Designing a minibinder against SconC

The target is SconC from Saccharomycetales, possibly a single domain of it.

Target sequence: MSSSGPKVIIISSDEEKFPVDQQIAEKSILIKNMINDLNPDGLQEDFEIPTPNVRASVLSKVLEWCEHHRNTQFPEDEDDDIKKSVPVEEWDRSFLKVDQEMLYEIILAANYLNIKPLLESGCKMVAEMIKSKSPEELRRTNSVVRWLSR

Starting binder: DSDDKEDRREFVREKARKLHDKYYPKRRKQLEKYFRKVIREEHGDDFSPEEFEIRVEYARSAIQIKQRRAQARAARKRDRQ

Folding the sequences together gives this model.
Amino acid sequence: MSSSGPKVIIISSDEEKFPVDQQIAEKSILIKNMINDLNPDGLQEDFEIPTPNVRASVLSKVLEWCEHHRNTQFPEDEDDDIKKSVPVEEWDRSFLKVDQEMLYEIILAANYLNIKPLLESGCKMVAEMIKSKSPEELRRTNSVVRWLSR
Amino acid sequence: DSDDKEDRREFVREKARKLHDKYYPKRRKQLEKYFRKVIREEHGDDFSPEEFEIRVEYARSAIQIKQRRAQARAARKRDRQ
């Protein structure tokens, strides 16, 4: 049964539209703030929100994560410098078993959209990947990336 | 009216852009702090400080390239409009 309330229509950088329930969209603190700023009396109709830095394939993955966690409560008050990060749950780990390019794009999208638990999970997956690499392999890659960054 | 709907979409698009530009530098700095925290937690004392910094540099460099590519794509979209 579909939701009876208005939809939030999130629009990717390549103009694909993703209609979702407000509860799902508000997993993104950026989107939550935009909704509240532009709809102080609450949503009365479908509301379009462009996300110009997130392409459709990445946005689709991010919204899949948000759907899965629709009813999950995450700690809201943690200070990143003090509190130890939460272990990556099995579903999240499987969800983040994607190619490296997609993983980095999910991390960037989560940071942009301010979806802290997804950001932390993504960063933990990168940290695990990096732990298994030798210093020589990392130095070689860093030299190439630094050259391209110039 | 269709003109009113298009004007509202453009207003929301511009508002989103302003919010993104306002918070983006702050969010990038926080991203590096997250990587350092998580790499420290996952790796603990297994690696020397030098090896730790190599790993942080790897994560930071990969992210910077993706951020530049995303920014370039967004700029091209604006120019075509």

Every structure and effect described here is predicted, and none rests on a binding measurement.

1. In the binder's first helix, Leu31 lies against target Asn111 and Leu119, and Tyr34 against target Lys116, Leu119 and Glu120. What does Leu31→Lys/Tyr34→Phe do to the starting design? Result: A predicted loss. Lys31 keeps only Leu119, while Phe34 shifts to target Ser85, Glu120 and Cys123. A charge beside the nonpolar Leu119 may be costly, though either replacement could be responsible.

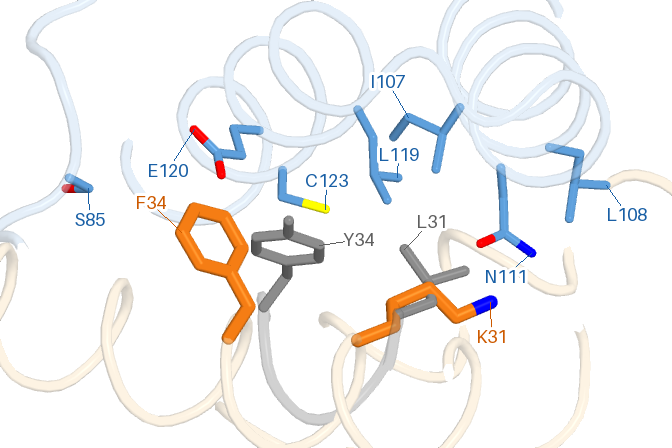
Leu31→Lys/Tyr34→Phe near target Asn111, Leu119, Glu120 and Cys123, with old side chains gray, new ones orange and target residues blue. In every panel, a dashed line is a polar contact in that particular model; the discussion ignores those that don't recur across predictions.

2. Binder Tyr34 rests on target Lys116, Leu119 and Glu120, while Ile54, in the second helix, meets target Leu138, Arg139 and Asn142. How does Tyr34→Trp/Ile54→Leu fare? Result: The prediction hardly moves, and the starting design stays. Trp34 holds only Glu120, and Leu54 trades a backbone hydrogen bond to Asn142 for contact with target Pro135. Both keep their chemical character, which may explain the tolerance.

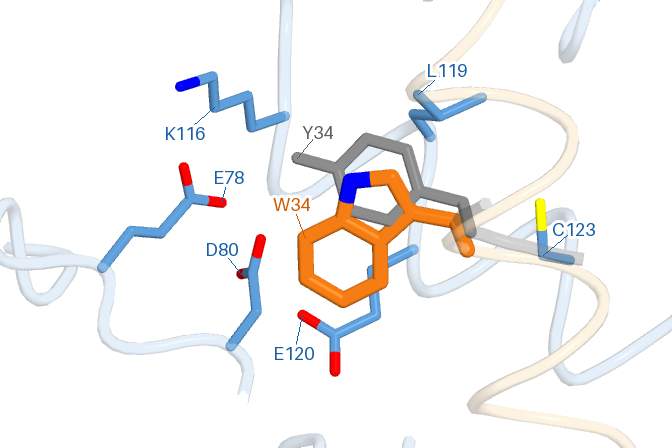
Tyr34→Trp beside target Lys116, Leu119 and Glu120.

3. Tyr24, in the binder's first helix, makes no lasting contact with the target. What follows from Tyr24→Arg? Result: A predicted gain, making this the best design so far. Arg24 also stays clear of the target, but binder Gln30 now hydrogen-bonds to target Asn111 and touches Leu119, while a few contacts further along the helix lapse. The effect is presumably indirect, and the contacts do not settle its cause.

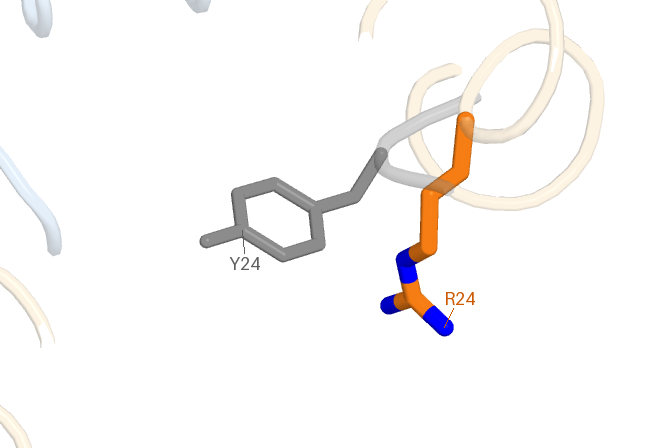
Tyr24→Arg, with no target residue near enough to be drawn.

4. Binder Lys15 touches target Leu38, and Glu41 meets target Lys84 and hydrogen-bonds to Ser85. Binder Arg55 bonds to the target backbone at Ile130 and Lys133 and leans on Leu138. What comes of Lys15→Trp/Glu41→Asn/Arg55→Trp? Result: This is expected to hurt badly, and the design is dropped. The binder cannot be placed reliably, so there are no new contacts to read. Bulky rings replacing flexible chains may fit poorly, but no single cause can be identified.

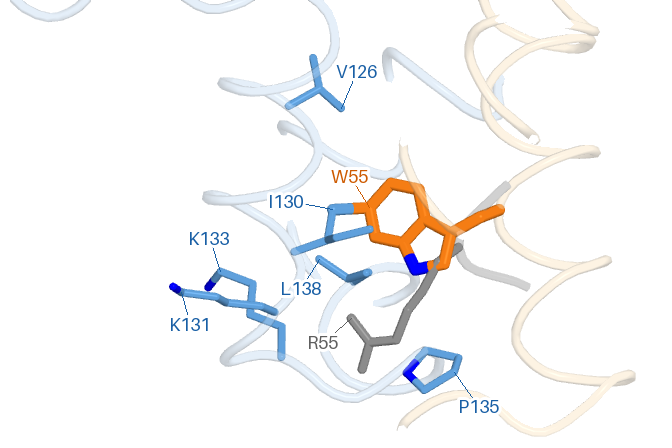
Arg55→Trp among target Ile130, Lys133, Pro135 and Leu138.

5. Binder Leu19 sits on target Met34, and binder Arg55 lies along target Ile130 and Leu138 while bonding to the nearby backbone. What is the effect of Leu19→Met/Arg55→Met? Result: No real change is predicted, so design 3 remains the best so far. Met19 reaches target Leu30 and Asn33 as well as Met34. Met55 gives up the hydrogen bonds but still covers Ile130 and Leu138, suggesting that a long, flexible chain does much of the work there.

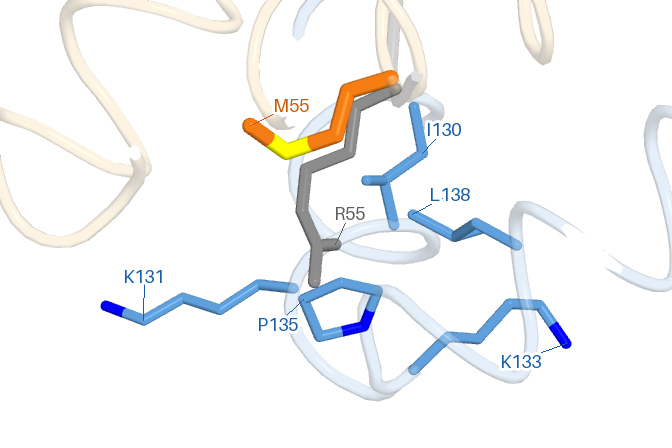
Arg55→Met beside target Ile130, Lys133 and Leu138.

6. Binder Glu41 lies against a target loop at Lys84 and Ser85, hydrogen-bonding to the serine's side chain and backbone. Does Glu41→Gln make a difference? Result: The predicted outcome is about level, and the replacement is not kept. Gln41 bonds instead to the target backbone at Asp81 and Lys84 and touches Ile82. The loop apparently accepts a neutral polar partner too.

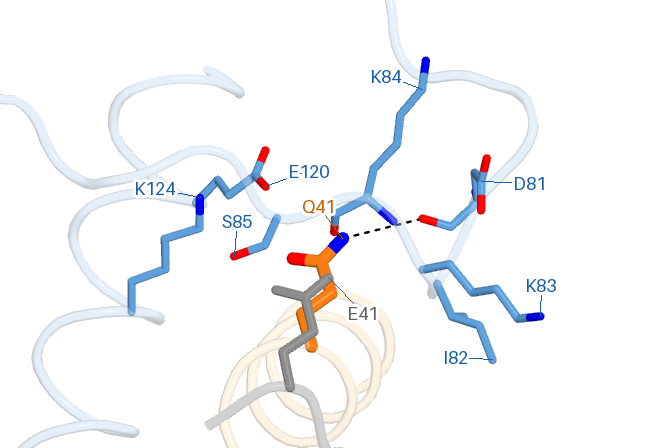
Glu41→Gln at the target loop from Asp81 to Ser85.

7. Binder Arg27 hydrogen-bonds to the target backbone at Asn111 and Tyr112 and touches Asn114. In the second helix, Ile63 nestles against target Tyr104 and Leu108. What happens with Arg27→Leu/Ile63→Asn? Result: A large predicted loss rules it out. The binder adopts another pose, with Leu27 against target Asn111 and Leu119 and Asn63 out of steady contact. Each replacement plausibly mismatches its site, one removing hydrogen-bond donors and the other bringing a polar amide to a hydrophobic patch.

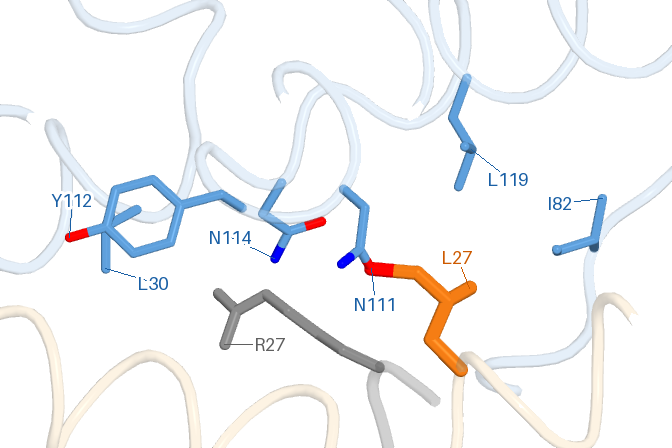
Arg27→Leu near target Asn111, Tyr112, Asn114 and Leu119.

8. Early in the first helix, binder Arg8 grazes target Glu45 and Phe47, and Phe11 covers target Leu38. Further on, Gln30 bonds to target Asn111 and touches Leu119. Where does Arg8→Glu/Phe11→Leu/Gln30→Phe lead? Result: The combination is expected to hurt and is set aside. Glu8 and Leu11 lose touch with the target, and Phe30 only brushes Asn111 and Lys116. Binder Arg27 also loses part of its hold. The missing amide at 30 may matter, as may the smaller residue at 11 or an acid near target Glu45.

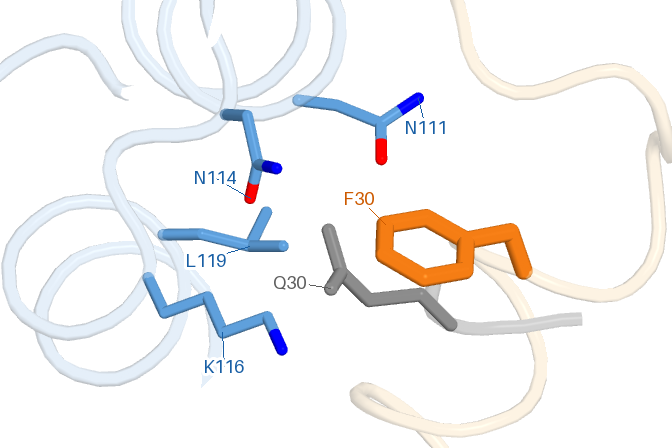
Gln30→Phe near target Asn111, Asn114, Lys116 and Leu119.

9. Binder Val38 fits against target Cys123 and Lys124, and Glu51, in the second helix, against target Pro135. How does Val38→Asp/Glu51→Gln compare? Result: The pair gives a predicted loss, leaving design 3 in place. Asp38 keeps both neighbors and adds a hydrogen bond to the Lys124 backbone, while Gln51 hardly reaches Pro135. Binder Arg27 and Gln30 lose hydrogen bonds. The new bond may not repay the cost of partly burying a charge.

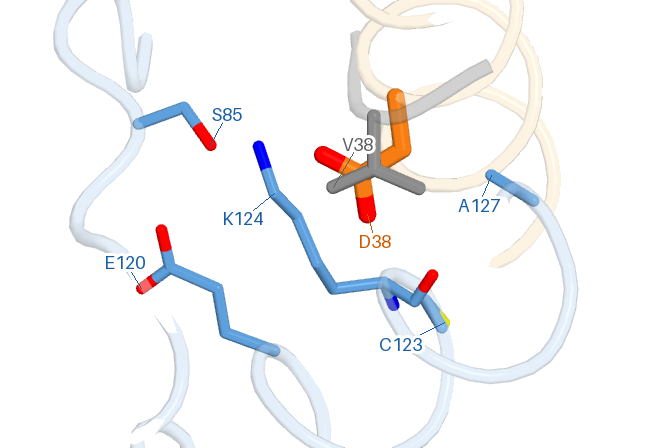
Val38→Asp against target Cys123, Lys124 and Ala127.

10. Binder Gln30 bonds to target Asn111 and touches Leu119. Binder Glu42 contacts target Ala127, sits near the like charge of Glu128 and forms a salt bridge with Lys131. What does Gln30→Ser/Glu42→Arg bring? Result: These replacements are expected to hurt, and neither is kept. Ser30 makes no steady contact, and Arg42 merely skims Glu128. Binder Asp46 takes over the bridge to Lys131, but binder Ile39 leaves target Ala127 and Ile130. Serine is probably too short, and arginine may be repelled by Lys131.

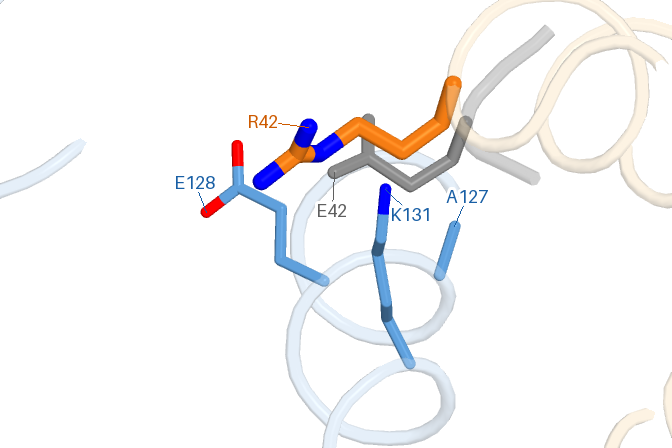
Glu42→Arg beside target Ala127, Glu128 and Lys131.

11. Binder Arg17, in the first helix, and Lys77, near the end of the second, have no steady target partner. Binder Ala62 touches target Tyr104. What is the outcome of Arg17→Ile/Ala62→Leu/Lys77→Phe? Result: With a predicted gain, this becomes the best design so far. Phe77 settles on target Ser13, Pro50 and Pro52, Ile17 lightly touches Pro52, and Leu62 stays on Tyr104. Proline rings make good partners for nonpolar side chains, so covering this patch is a likely benefit, although the three replacements are not tested separately.

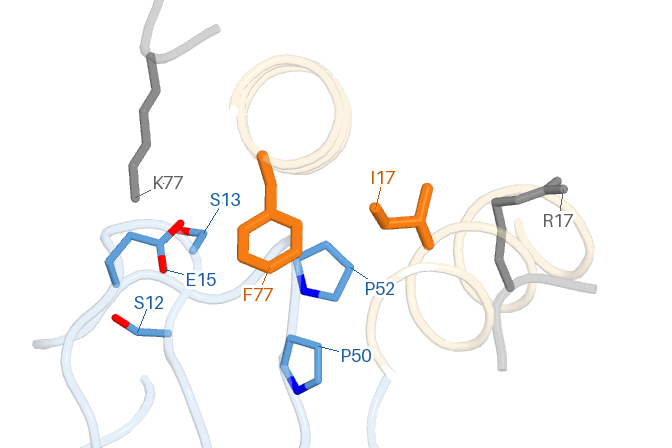
Lys77→Phe and Arg17→Ile near target Ser13, Pro50 and Pro52, with the old binder laid onto the new pose.

12. At the end of the first helix, binder His43 bonds to the backbone of target Ala127 and touches Ile130 and Lys131. Binder Ile65 now has no steady target contact. What does His43→Tyr/Ile65→Ala do? Result: The pair is expected to help and is carried forward. Tyr43 lies along Lys131 and bonds to the target backbone at Ala127, Ile130 and Lys131, while Ala65 stays clear. Tyrosine's longer reach may suit this helix end, though an indirect contribution from Ala65 is possible.

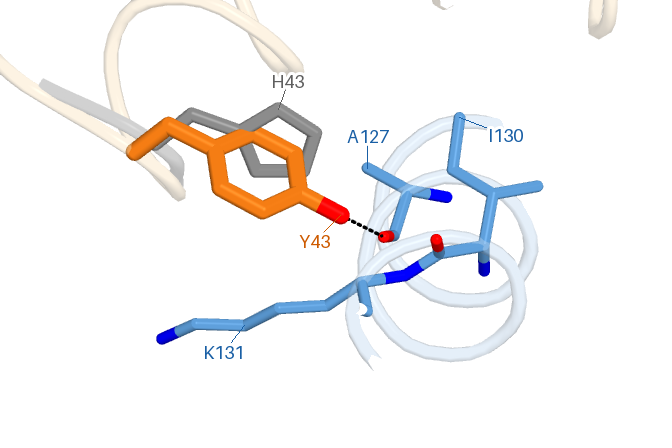
His43→Tyr beside target Ala127, Ile130 and Lys131.

13. Binder Arg13 forms a salt bridge with target Glu15 and touches Pro50, Leu31 rests on target Asn111, and Glu41 bonds to target Ser85. How does Arg13→Trp/Leu31→Ser/Glu41→Tyr fare? Result: The predicted loss is large, and design 12 remains the best so far. No trustworthy arrangement of the complex emerges. Disturbing a salt bridge, a packing residue and a loop contact together may be too much, but their shares are unknown.

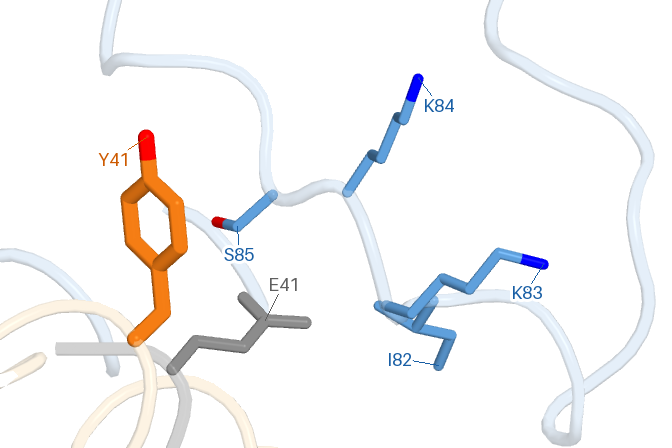
Glu41→Tyr near target Ile82, Lys83, Lys84 and Ser85.

14. Binder His20 touches target Asn53 and Tyr112, and binder Ile63 meets target Tyr104 and Leu108. What follows from His20→Tyr/Ile63→Val? Result: A predicted gain makes this the best design so far. Tyr20 keeps both partners and bonds to Tyr112 through its own backbone, and Val63 adds target Ile107. Binder Ile17 sits more firmly on target Pro52, and Gln30 bonds to target Asn114, though some contacts elsewhere fade. A snugger fit is plausible, with neither replacement isolated.

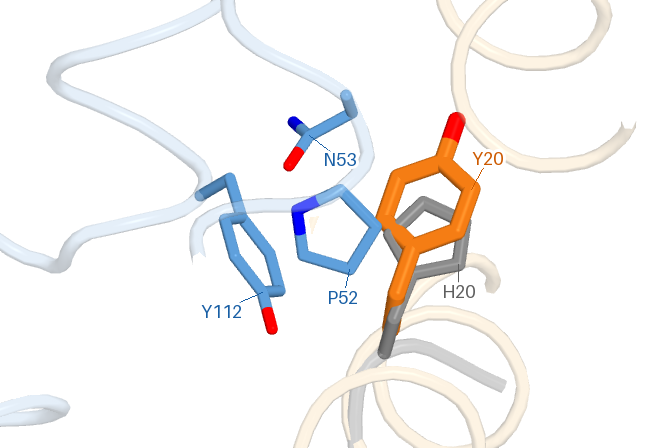
His20→Tyr near target Pro52, Asn53 and Tyr112.

15. Binder Leu19 lies on target Met34, and Tyr20 on target Asn53 and Tyr112. Phe47, in the binder's connecting loop, just reaches target Lys131. What comes of Leu19→Ala/Tyr20→Leu/Phe47→Val? Result: Little changes in the prediction, so design 14 stays. Ala19 leaves Met34 and grazes Tyr112, Val47 has no steady partner, and Leu20 contacts target Pro52, Asn53 and Tyr112. Position 20 apparently does not require an aromatic ring.

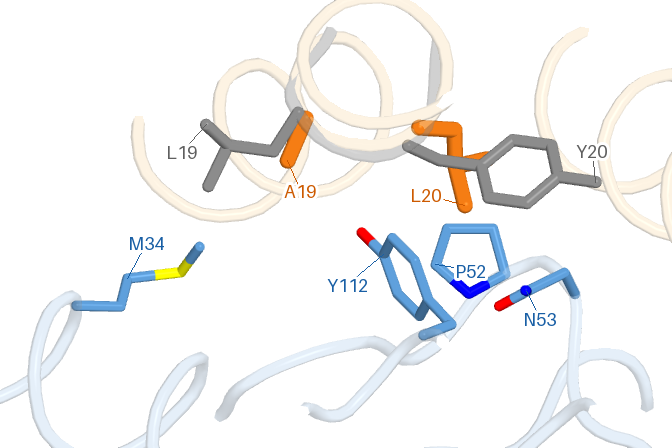
Tyr20→Leu and Leu19→Ala near target Met34, Pro52, Asn53 and Tyr112.

16. Binder Arg55 bonds to the target backbone at Ile130 and Lys133 and rests on Leu138. What is the effect of Arg55→Lys? Result: The prediction is essentially unchanged, and arginine is retained. Lys55 preserves these contacts and also bonds to the backbone of target Lys131. Like methionine in design 5, it probably supplies the slender chain that this site accommodates.

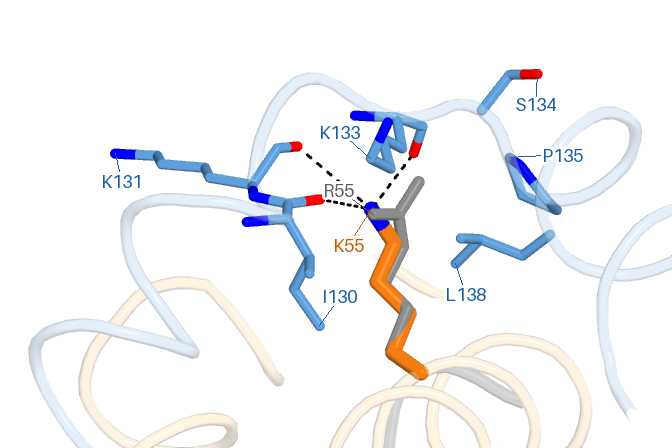
Arg55→Lys among target Ile130, Lys131, Lys133 and Leu138.

17. Binder Arg13 pairs with target Glu15 and touches Pro50. Binder Arg73 forms a salt bridge with target Glu105, bonds to the Asn53 backbone, and touches target Ser13 and the like-charged target Arg55. Where does Arg13→Pro/Arg73→Tyr lead? Result: It is expected to hurt severely and is discarded. Pro13 keeps only Pro50, Tyr73 keeps only Ser13, and binder Arg8 loses its hold on target Leu38, Asn39 and Phe47. The lost salt bridges are a likely cause, and proline may also distort the first helix.

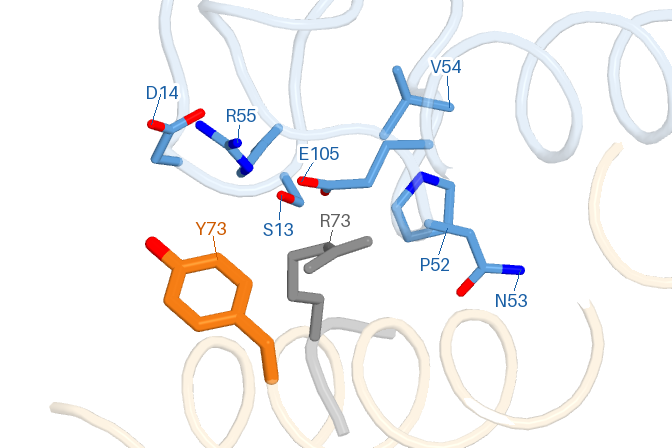
Arg73→Tyr near target Ser13, Asn53, Arg55 and Glu105.

The best design overall is design 14, a large predicted gain over the start. It carries Arg17→Ile/His20→Tyr/Tyr24→Arg/His43→Tyr/Ala62→Leu/Ile63→Val/Ile65→Ala/Lys77→Phe, and its interface is modelled with confidence.

Final binder: DSDDKEDRREFVREKAIKLYDKYRPKRRKQLEKYFRKVIREEYGDDFSPEEFEIRVEYARSLVQAKQRRAQARAARFRDRQ

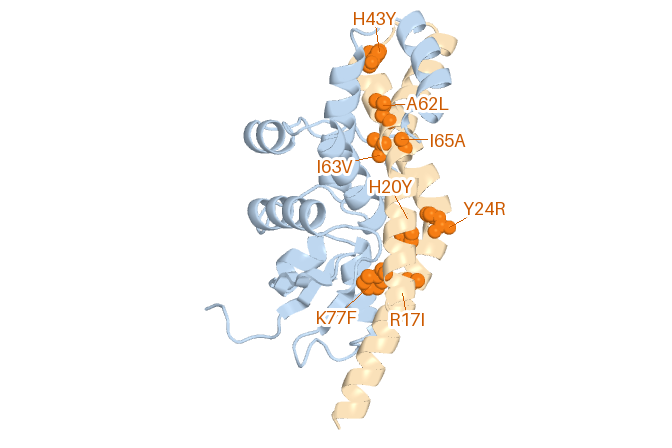
The final complex, with the target pale blue, the binder pale orange and side chains that differ from the start as orange spheres.

The predictions favor a binder that covers this target's nonpolar patches with both helices, though most evidence comes from replacements made in groups. Hydrophobic side chains suit binder positions 62 and 63 against target Tyr104, Ile107 and Leu108, position 38 against Cys123, and positions 17 and 77 around Pro50 and Pro52. Leucine is favored at binder position 31, and tyrosine or leucine at 20 beside target Tyr112. Binder position 55 accepts a long, flexible chain over target Leu138. Binder Phe35 and Tyr58, never varied, add aromatic contacts with target Val126 and Ile130, respectively.

Among polar contacts, the predictions favor binder Arg27 and Gln30 around target Asn111, Glu41 or Gln41 at the loop containing target Lys84, and Glu42 and Tyr43 beside target Lys131. Binder Arg13 and Arg73 supply positive partners for target Glu15 and Glu105. Arginine is also preferred to tyrosine at binder position 24, away from the target.

The changes to avoid, judging by the groups with predicted losses, are polar or charged residues at binder positions 31, 38 and 63, removal of the hydrogen-bonding side chains at 27 and 30 or the arginines at 13 and 73, charge reversal at 42, tryptophan at 55, and proline within the first helix.